A nanobody against ribosomal protein uL14

A lysine on a short helix stands out at this site, its positive charge set among proline, serine and methionine side chains, with loops on either side. It belongs to the target, large ribosomal subunit protein uL14 from Methanocorpusculum labreanum. Every structure and outcome here was computed, with judgments of binding drawn from modelled interfaces and none from measurement.

The target sequence: MKGLTSKIPRALQTGSKMVCADNTGARVVQIVSVFGYHGVKNRQPKMGLGDLATVTVKKGTPDMKRKLVRAVVVRQKKEFRRPNGLRVSFEENAMILLNENGDPRGTDIKGPVAREVAERFPKVGSMATIII

The starting nanobody: QVQLVESGGGSAQPGGSLRLSCAVSGSTLKIYILGWFRQAPGKQRELVARIIVKNDSTNYADSVKGRFTISRDNGWNTVYLQSNSLKPEDSAVYYCNVYAKREGSNEAYDYWGQGTQVTVSS

This is the structural model for those sequences.
Amino acid sequence: MKGLTSKIPRALQTGSKMVCADNTGARVVQIVSVFGYHGVKNRQPKMGLGDLATVTVKKGTPDMKRKLVRAVVVRQKKEFRRPNGLRVSFEENAMILLNENGDPRGTDIKGPVAREVAERFPKVGSMATIII
Amino acid sequence: QVQLVESGGGSAQPGGSLRLSCAVSGSTLKIYILGWFRQAPGKQRELVARIIVKNDSTNYADSVKGRFTISRDNGWNTVYLQSNSLKPEDSAVYYCNVYAKREGSNEAYDYWGQGTQVTVSS
């Protein structure tokens, strides 16, 4: 139950910036490192929907800025296909912040959360207003 | 003060049934997930079943699928675990779990009950 059922293209990498969709006070985050990547020599790690990263908070409330925090991608612009043949893309890339134990750091998520993320991360899905 | 109180534990024969209940009280909560975990001696605590409040979707451990059913009351103050076709391997302390935030808070926590013993004869 923890794996994604869709084939997710990985278009995000270290340095990518995107909105933070939760209510933690972080507004914009930048990927610093990708979790669990054992890359091929000379290749930059890439990530996509449902993948974990360490991010830095670039814009947000003063207490959140410049923090290094765990995060998960909940929306991606890069189109992906579901097993039933549907193609899905979001208007924006977005992450939410997690605690060290992998639970959501906030209590609310703005905008839609991909079904693949909600299935893999039940606590994230439990806070989503819309799951697409 | 949030309190979770389990009941319905006890002894059963193989193939028997028990119905566990957990009453949630003590604060106004926004509950996201209601669940049951269990821990046998020498093992780590494991998920048995959960229900997501927003849409009533359920998830079960593979070892209990088809035998156990999680449910809740309409007021969200009680969660149940109907445990059928019990096996000796189901013997454990069963813990009620609620993932929730207090009214007015921006932090959610897991809240745990004290546990209730289920013992299935070998």
């Amino acid at each position: 139950m923890k794996g994604l059922t869709s084939k997710i293209p990985r278009a995000l990498q270290t340095g990518s910036k995107m909105v933070c969709a939760d209510n933690t006070g972080a507004r914009v985050v930048q990927i610093v490192s990708v979790f669990g990547y054992h890359g091929v020599k000379n290749r930059q790690p890439k990530m996509g929907l449902g993948d974990l990263a360490t991010v830095t908070v670039k814009k947000g409330t003063p207490d959140m800025k410049r923090k290094l925090v765990r995060a998960v991608v909940v929306r991606q612009k890069k189109e992906f296909r579901r097993p039933n043949g549907l193609r899905v893309s979001f208007e924006e890339n977005a992450m939410i912040l997690l605690n060290e134990n992998g639970d959501p750091r906030g209590t609310d998520i703005k905008g839609p959360v991909a079904r693949e993320v909600a299935e893999r991360f039940p606590k994230v899905g439990s806070m989503a207003t819309i799951i697409i | 003060q949030v309190q979770l109180v389990e009941s319905g534990g006890g002894s059963a024969q193989p193939g028997g049934s028990l119905r566990l209940s957990c009453a949630v009280s003590g604060s106004t909560l926004k509950i996201y997930i209601l669940g049951w975990f269990r821990q046998a001696p020498g093992k780590q605590r494991e998920l048995v079943a959960r229900i997501i409040v927003k849409n009533d979707s359920t998830n079960y451990a593979d070892s209990v699928k088809g035998r156990f059913t999680i449910s809740r009351d309409n007021g969200w103050n009680t969660v149940y675990l109907q445990s059928n076709s019990l096996k000796p391997e189901d013997s454990a302390v069963y813990y009620c779990n609620v993932y929730a935030k207090r009214e007015g808070s921006n932090e959610a926590y897991d809240y745990w009950g004290q546990g209730t013993q289920v013992t299935v004869s070998s």

Residues are numbered sequentially along each chain, without an antibody numbering scheme. That lysine is the target's Lys123, and in the starting model it formed a salt bridge with the binder's Asp110 in CDR3. The binder's Tyr32, Ile33, Arg50, Ile52 and Tyr99 lay against the target's helical stretch from Pro122 to Met127, while its Lys54 and Lys101 reached the neighbouring loops. Each step altered the template, meaning the best design so far, and was compared with it.

The first step changed tyrosine 32 to valine and aspartate 110 to arginine, and it scored far below the template. Tyr32, in CDR1, had hydrogen-bonded to the backbone of the target's Thr107 and rested on Ser126 and Met127. Valine lacks that reach, and arginine would bring a positive charge toward the target's Lys123. No reliable pose emerged, and either change could have been responsible.

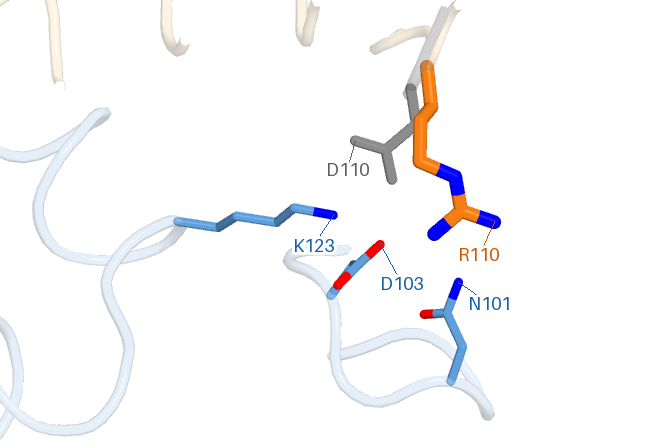
Aspartate 110 to arginine, laid onto the template's pose near the target's Asn101, Asp103 and Lys123, with the old side chain gray, the new one orange and target residues blue. Each close-up shows one of several predicted models, with close polar atoms joined by dashes; a bond that most other predictions lack is treated as absent in the text.

Changing glutamate 107 to aspartate in CDR3 was predicted to be strongly deleterious. The binder's Glu107 had only grazed the target's Thr107, yet shortening it by one carbon left the complex without a dependable model. So faint a contact does not explain the result.

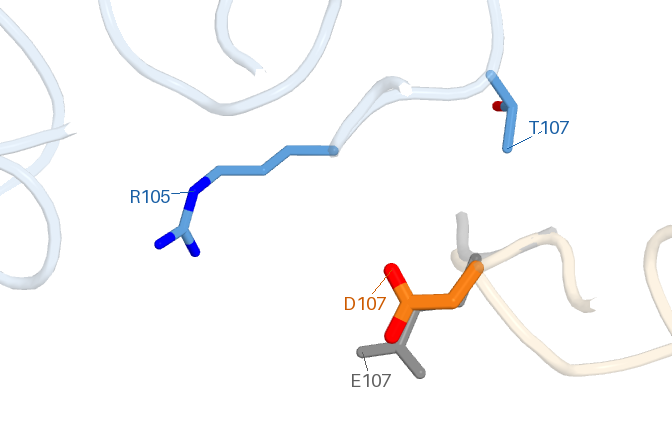
Glutamate 107 to aspartate, with the target's Arg105 and Thr107.

With tyrosine 99 changed to tryptophan and aspartate 110 to lysine, the nanobody was expected to be a much weaker binder. Tyr99, in CDR3, had lain against the target's Lys123 and Met127. The variant, which could not be placed with confidence, both enlarged that ring and reversed the charge of Lys123's partner, so this step alone could not separate the effects.

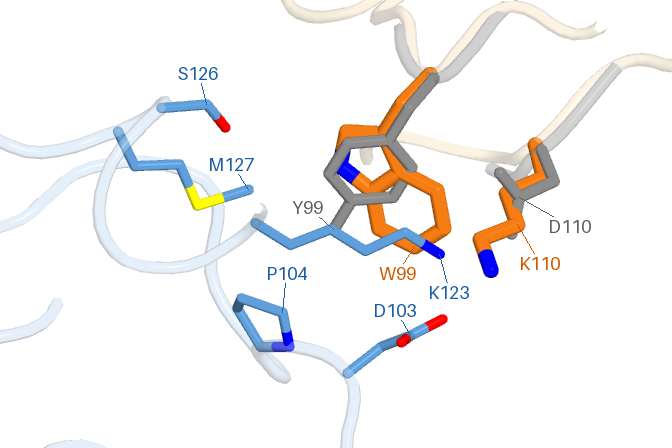
Tyrosine 99 to tryptophan and aspartate 110 to lysine, laid onto the template's pose by the target's Asp103, Lys123 and Met127.

The calculation heavily disfavored tyrosine 32 to glutamate combined with aspartate 110 to glutamine. Glutamate offers no ring to cover the target's Ser126 and Met127, and neutral glutamine cannot form a salt bridge with Lys123. Both losses may have contributed to the uncertain pose.

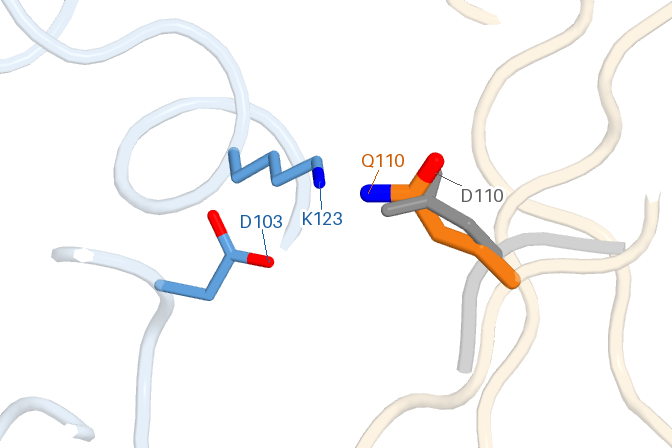
Aspartate 110 to glutamine, laid onto the template's pose with the target's Asp103 and Lys123.

Aspartate 110 to threonine, made alone, scored far below the template. The binder's Asp110 sat near the target's Asp103, so removing its charge might have eased a repulsion, but no credible pose remained. The attraction to Lys123 apparently mattered more, which fitted the earlier replacements at this position.

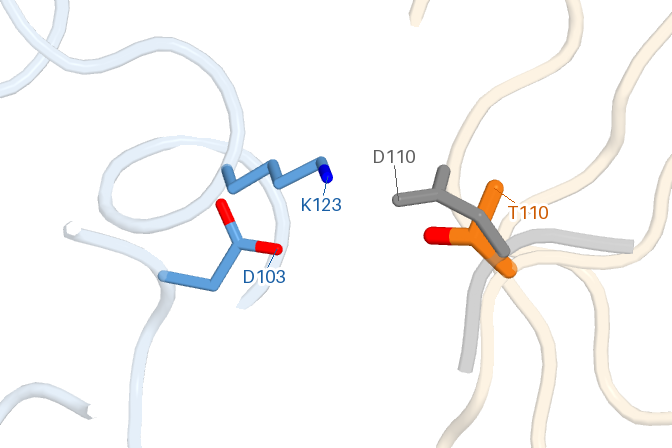
Aspartate 110 to threonine, laid onto the template's pose beside the target's Asp103 and Lys123.

In CDR2, lysine 54 to arginine was predicted to be beneficial. The lysine had made a hydrogen bond to the backbone of the target's Ala128. Arginine kept it, bonded to the backbone of Thr129 as well, and settled against Ser126 and Ile131. Its longer side chain and broad guanidinium group probably let it cover more of this loop. The design with Arg54 became the template.

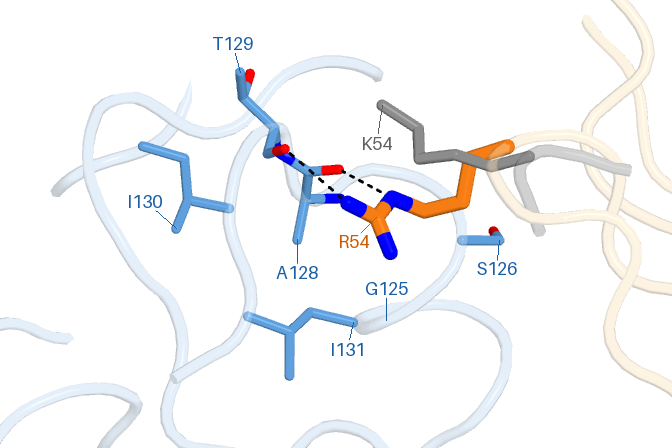
Lysine 54 to arginine, with the target's Ser126, Ala128, Thr129 and Ile131.

Arginine 54 to tyrosine, together with tyrosine 99 to methionine, was expected to give a far weaker binder. A stiff ring at 54 might not follow the target's Ala128 and Thr129 as arginine had, while methionine at 99 removed the flat face presented to Lys123 and Met127. Without a trustworthy pose, neither explanation could be singled out.

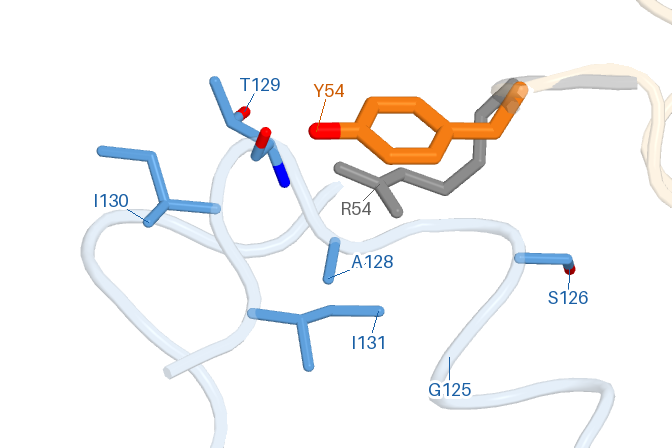
Arginine 54 to tyrosine, laid onto the template's pose along the target's Gly125, Ser126 and Ala128 to Ile131.

On its own, tyrosine 99 to glutamine was strongly disfavored by the calculation. The model no longer settled on a convincing arrangement. The target's Met127 and the hydrocarbon stem of its Lys123 offer a greasy surface, which a polar amide presumably covered less well than an aromatic ring.

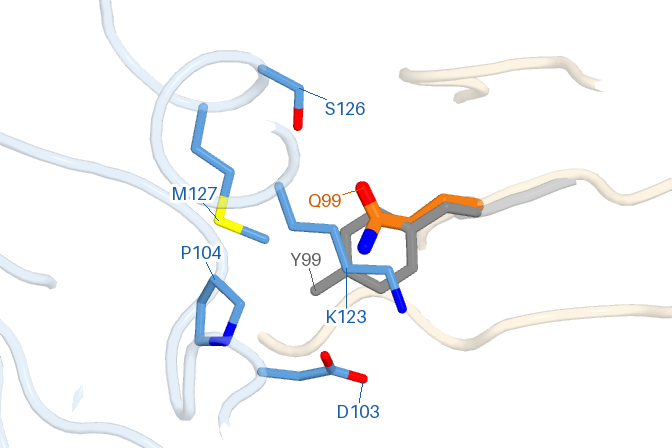
Tyrosine 99 to glutamine, laid onto the template's pose near the target's Pro104, Lys123 and Met127.

A step pairing arginine 50 to leucine with arginine 54 to asparagine scored below the template. Leu50, in CDR2, still touched the target's Pro122, as arginine had. Asn54 hydrogen-bonded to the backbone of Gly125, Ser126 and Ala128, but gave up the bond to Thr129 and the packing on Ser126 and Ile131. Backbone bonds may have been a poor substitute for that packing, although the change at 50 could also have cost something.

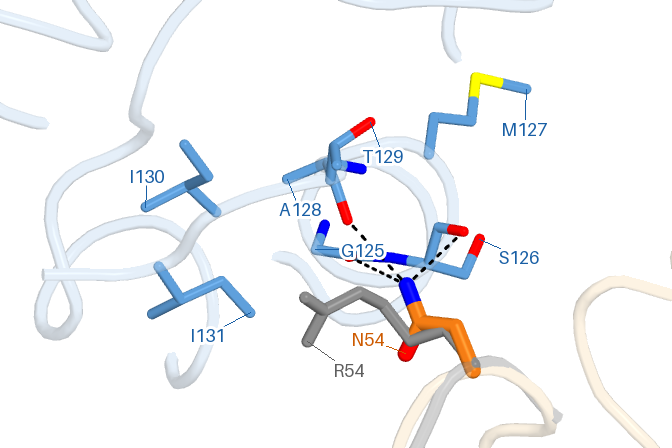
Arginine 54 to asparagine, with the target's Gly125 through Ile131.

Tyrosine 32 to phenylalanine and tyrosine 99 to leucine were together predicted to be highly deleterious. Phenylalanine lacks the hydroxyl that probably bonded to the backbone of the target's Thr107, and leucine offers Lys123 and Met127 no ring. Both positions stayed hydrophobic, yet the pose became unreliable, suggesting that greasiness alone was insufficient for at least one of them.

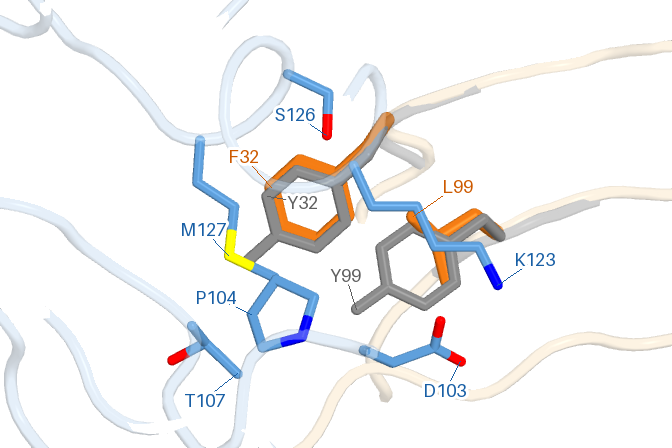
Tyrosine 32 to phenylalanine and tyrosine 99 to leucine, laid onto the template's pose by the target's Thr107, Lys123, Ser126 and Met127.

The variant with tyrosine 32 to proline and lysine 101 to serine fell far below the template. Both original residues had met the target's Thr107, Tyr32 through its hydrogen bond and Lys101, in CDR3, through packing. The replacements are short, and proline could also have reshaped CDR1. No firm pose was available to show which mattered.

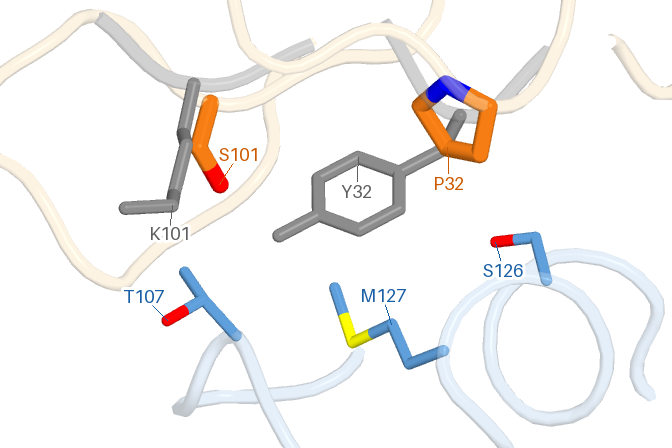
Tyrosine 32 to proline and lysine 101 to serine, laid onto the template's pose with the target's Thr107, Ser126 and Met127.

Lysine 101 to arginine was expected to make a weaker binder. Arginine leaned on the target's Thr107 just as lysine had, with the same charge, so the contacts offered no clear cause. The swap that had helped the prediction at position 54 found no new partners here.

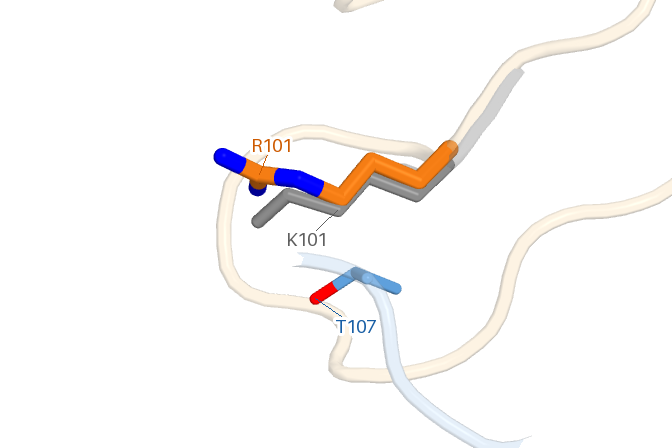
Lysine 101 to arginine, beside the target's Thr107.

Tyrosine 99 to tryptophan, this time by itself, was predicted to be neutral. The larger ring kept the target's Lys123 and Met127 and extended to Asp103 and Pro104, without evident gain, so the template retained tyrosine. This tolerance suggested that the lysine at 110 had been the main problem in the earlier pairing, though that template had differed at 54.

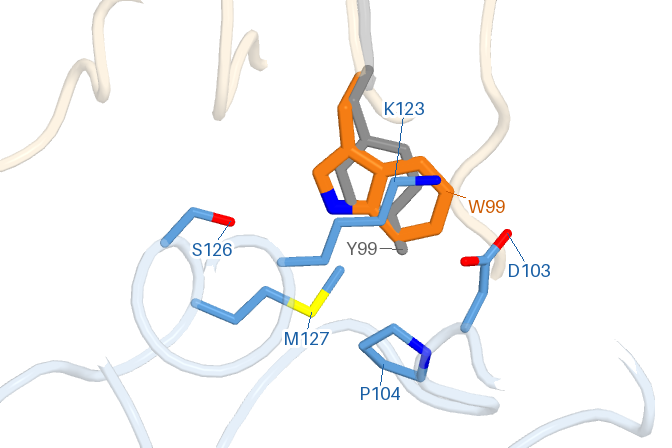
Tyrosine 99 to tryptophan, with the target's Asp103, Pro104, Lys123 and Met127.

Arginine 54 to methionine with serine 105 to glycine scored above the template. Met54 lost arginine's backbone hydrogen bonds but lay along the target's Ser126, Ala128, Thr129 and Ile131, suggesting that a long, flexible side chain could serve here through packing alone. Position 105, in CDR3, had no lasting target contact before or after, though glycine might have altered the loop's flexibility. Neither change could be credited separately, and both entered the template.

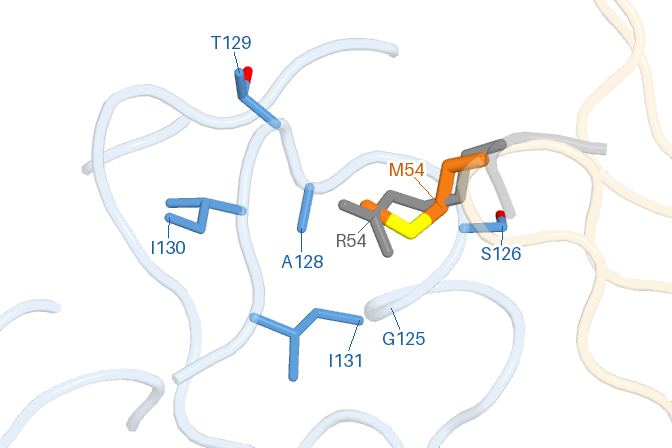
Arginine 54 to methionine, with the target's Ser126, Ala128, Thr129 and Ile131.

The calculation disfavored isoleucine 33 to alanine in CDR1. Isoleucine had nestled against the target's Pro122, Lys123 and Ser126, whereas alanine kept no consistent contact. The binder's Met54 also lost touch with Ser126, so the bulk at 33 may have helped seat CDR2 as well.

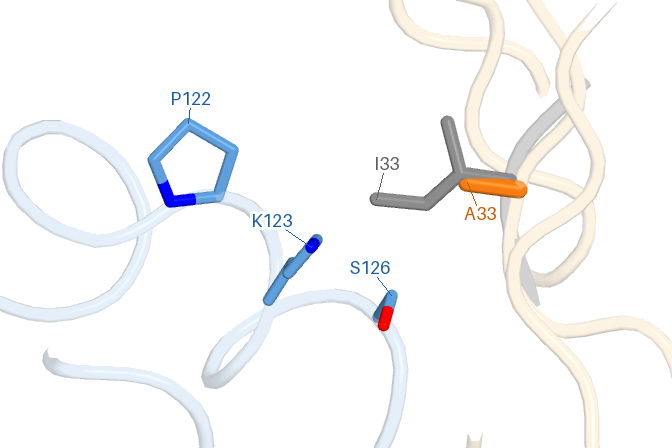
Isoleucine 33 to alanine, with the target's Pro122, Lys123 and Ser126.

Isoleucine 33 to leucine plus arginine 50 to glycine was expected to weaken binding greatly. Both original side chains had rested on the target's Pro122. Leucine branches differently from isoleucine, and glycine has no side chain, so either could have undermined that patch. The pose was too uncertain to tell.

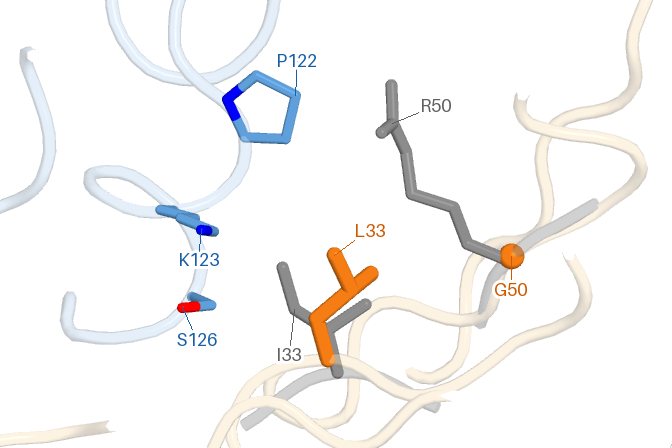
Isoleucine 33 to leucine and arginine 50 to glycine, laid onto the template's pose by the target's Pro122, Lys123 and Ser126.

When alanine 108 to glycine accompanied aspartate 110 to tyrosine, the design scored far below the template. The binder's Ala108, in CDR3, had only brushed the target's Thr107 and Met127, while Asp110 had supplied the salt bridge to Lys123. The lack of a reliable pose matched every other replacement of Asp110, though glycine may have added to the damage.

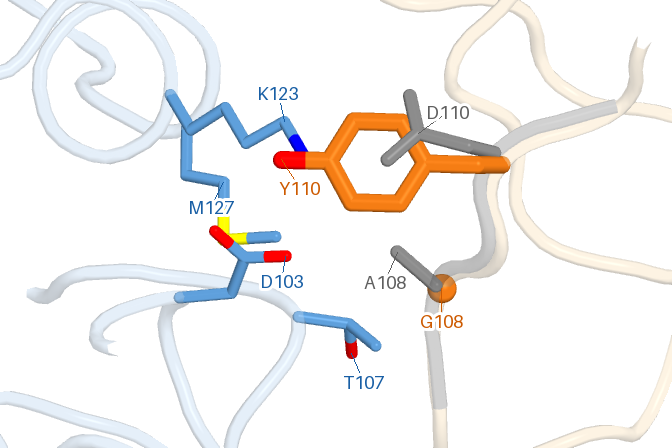
Aspartate 110 to tyrosine and alanine 108 to glycine, laid onto the template's pose near the target's Asp103, Thr107, Lys123 and Met127.

Tyrosine 99 to tryptophan with alanine 100 to glycine was predicted to be strongly deleterious. Trp99 again touched the target's Asp103, Pro104, Lys123 and Met127, and position 100 stayed clear of the target, but the binder's Met54 lost its contact with Ser126. Since tryptophan had been neutral on an earlier template, a loosening of CDR3 by glycine was a plausible but unproven cause.

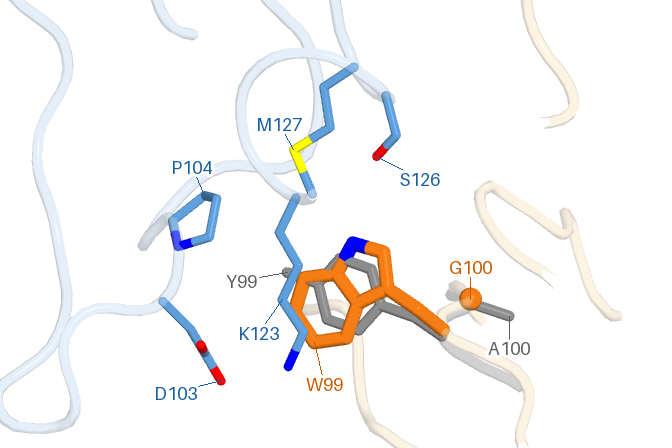
Tyrosine 99 to tryptophan and alanine 100 to glycine, with the target's Asp103, Pro104, Lys123, Ser126 and Met127.

The best design overall carried lysine 54 to methionine, reached by way of arginine, and serine 105 to glycine. It scored above the starting nanobody, and its interface was modelled with confidence.

Its sequence: QVQLVESGGGSAQPGGSLRLSCAVSGSTLKIYILGWFRQAPGKQRELVARIIVMNDSTNYADSVKGRFTISRDNGWNTVYLQSNSLKPEDSAVYYCNVYAKREGGNEAYDYWGQGTQVTVSS

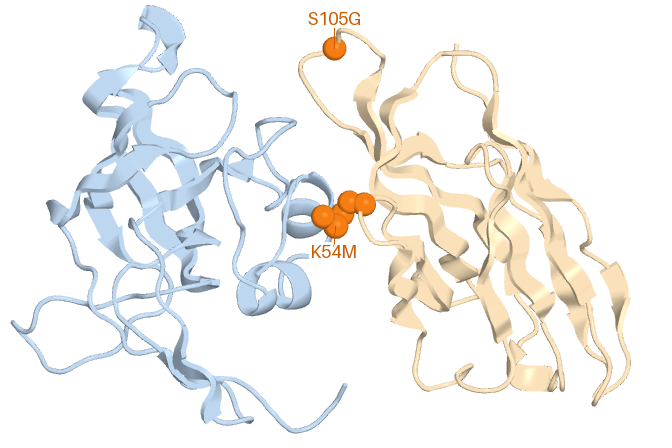
The final complex, with the target pale blue, the binder pale orange and the side chains that differ from the start as orange spheres.

For this target, the predictions favored a binder that met Lys123 with a negative charge and covered the surrounding helix. On the binder, that meant aspartate at 110, an aromatic ring at 99 against the target's Lys123 and Met127, and isoleucine at 33 over Pro122, Lys123 and Ser126. They also supported keeping Tyr32, with its bond to the target's Thr107 backbone, and Arg50 on Pro122, although neither was changed alone. The binder's Ile52, on Ser126, went untested. Position 54 did best with a long, flexible side chain reaching the target's Ile131, either arginine or, alongside Gly105, methionine.

The predictions argued against removing or reversing the charge at the binder's position 110, losing the ring at 99, or shrinking 33. They also preferred lysine to arginine at 101 and glutamate to aspartate at 107, a caution that even conservative changes in CDR3 could be costly where the modelled contacts looked minor.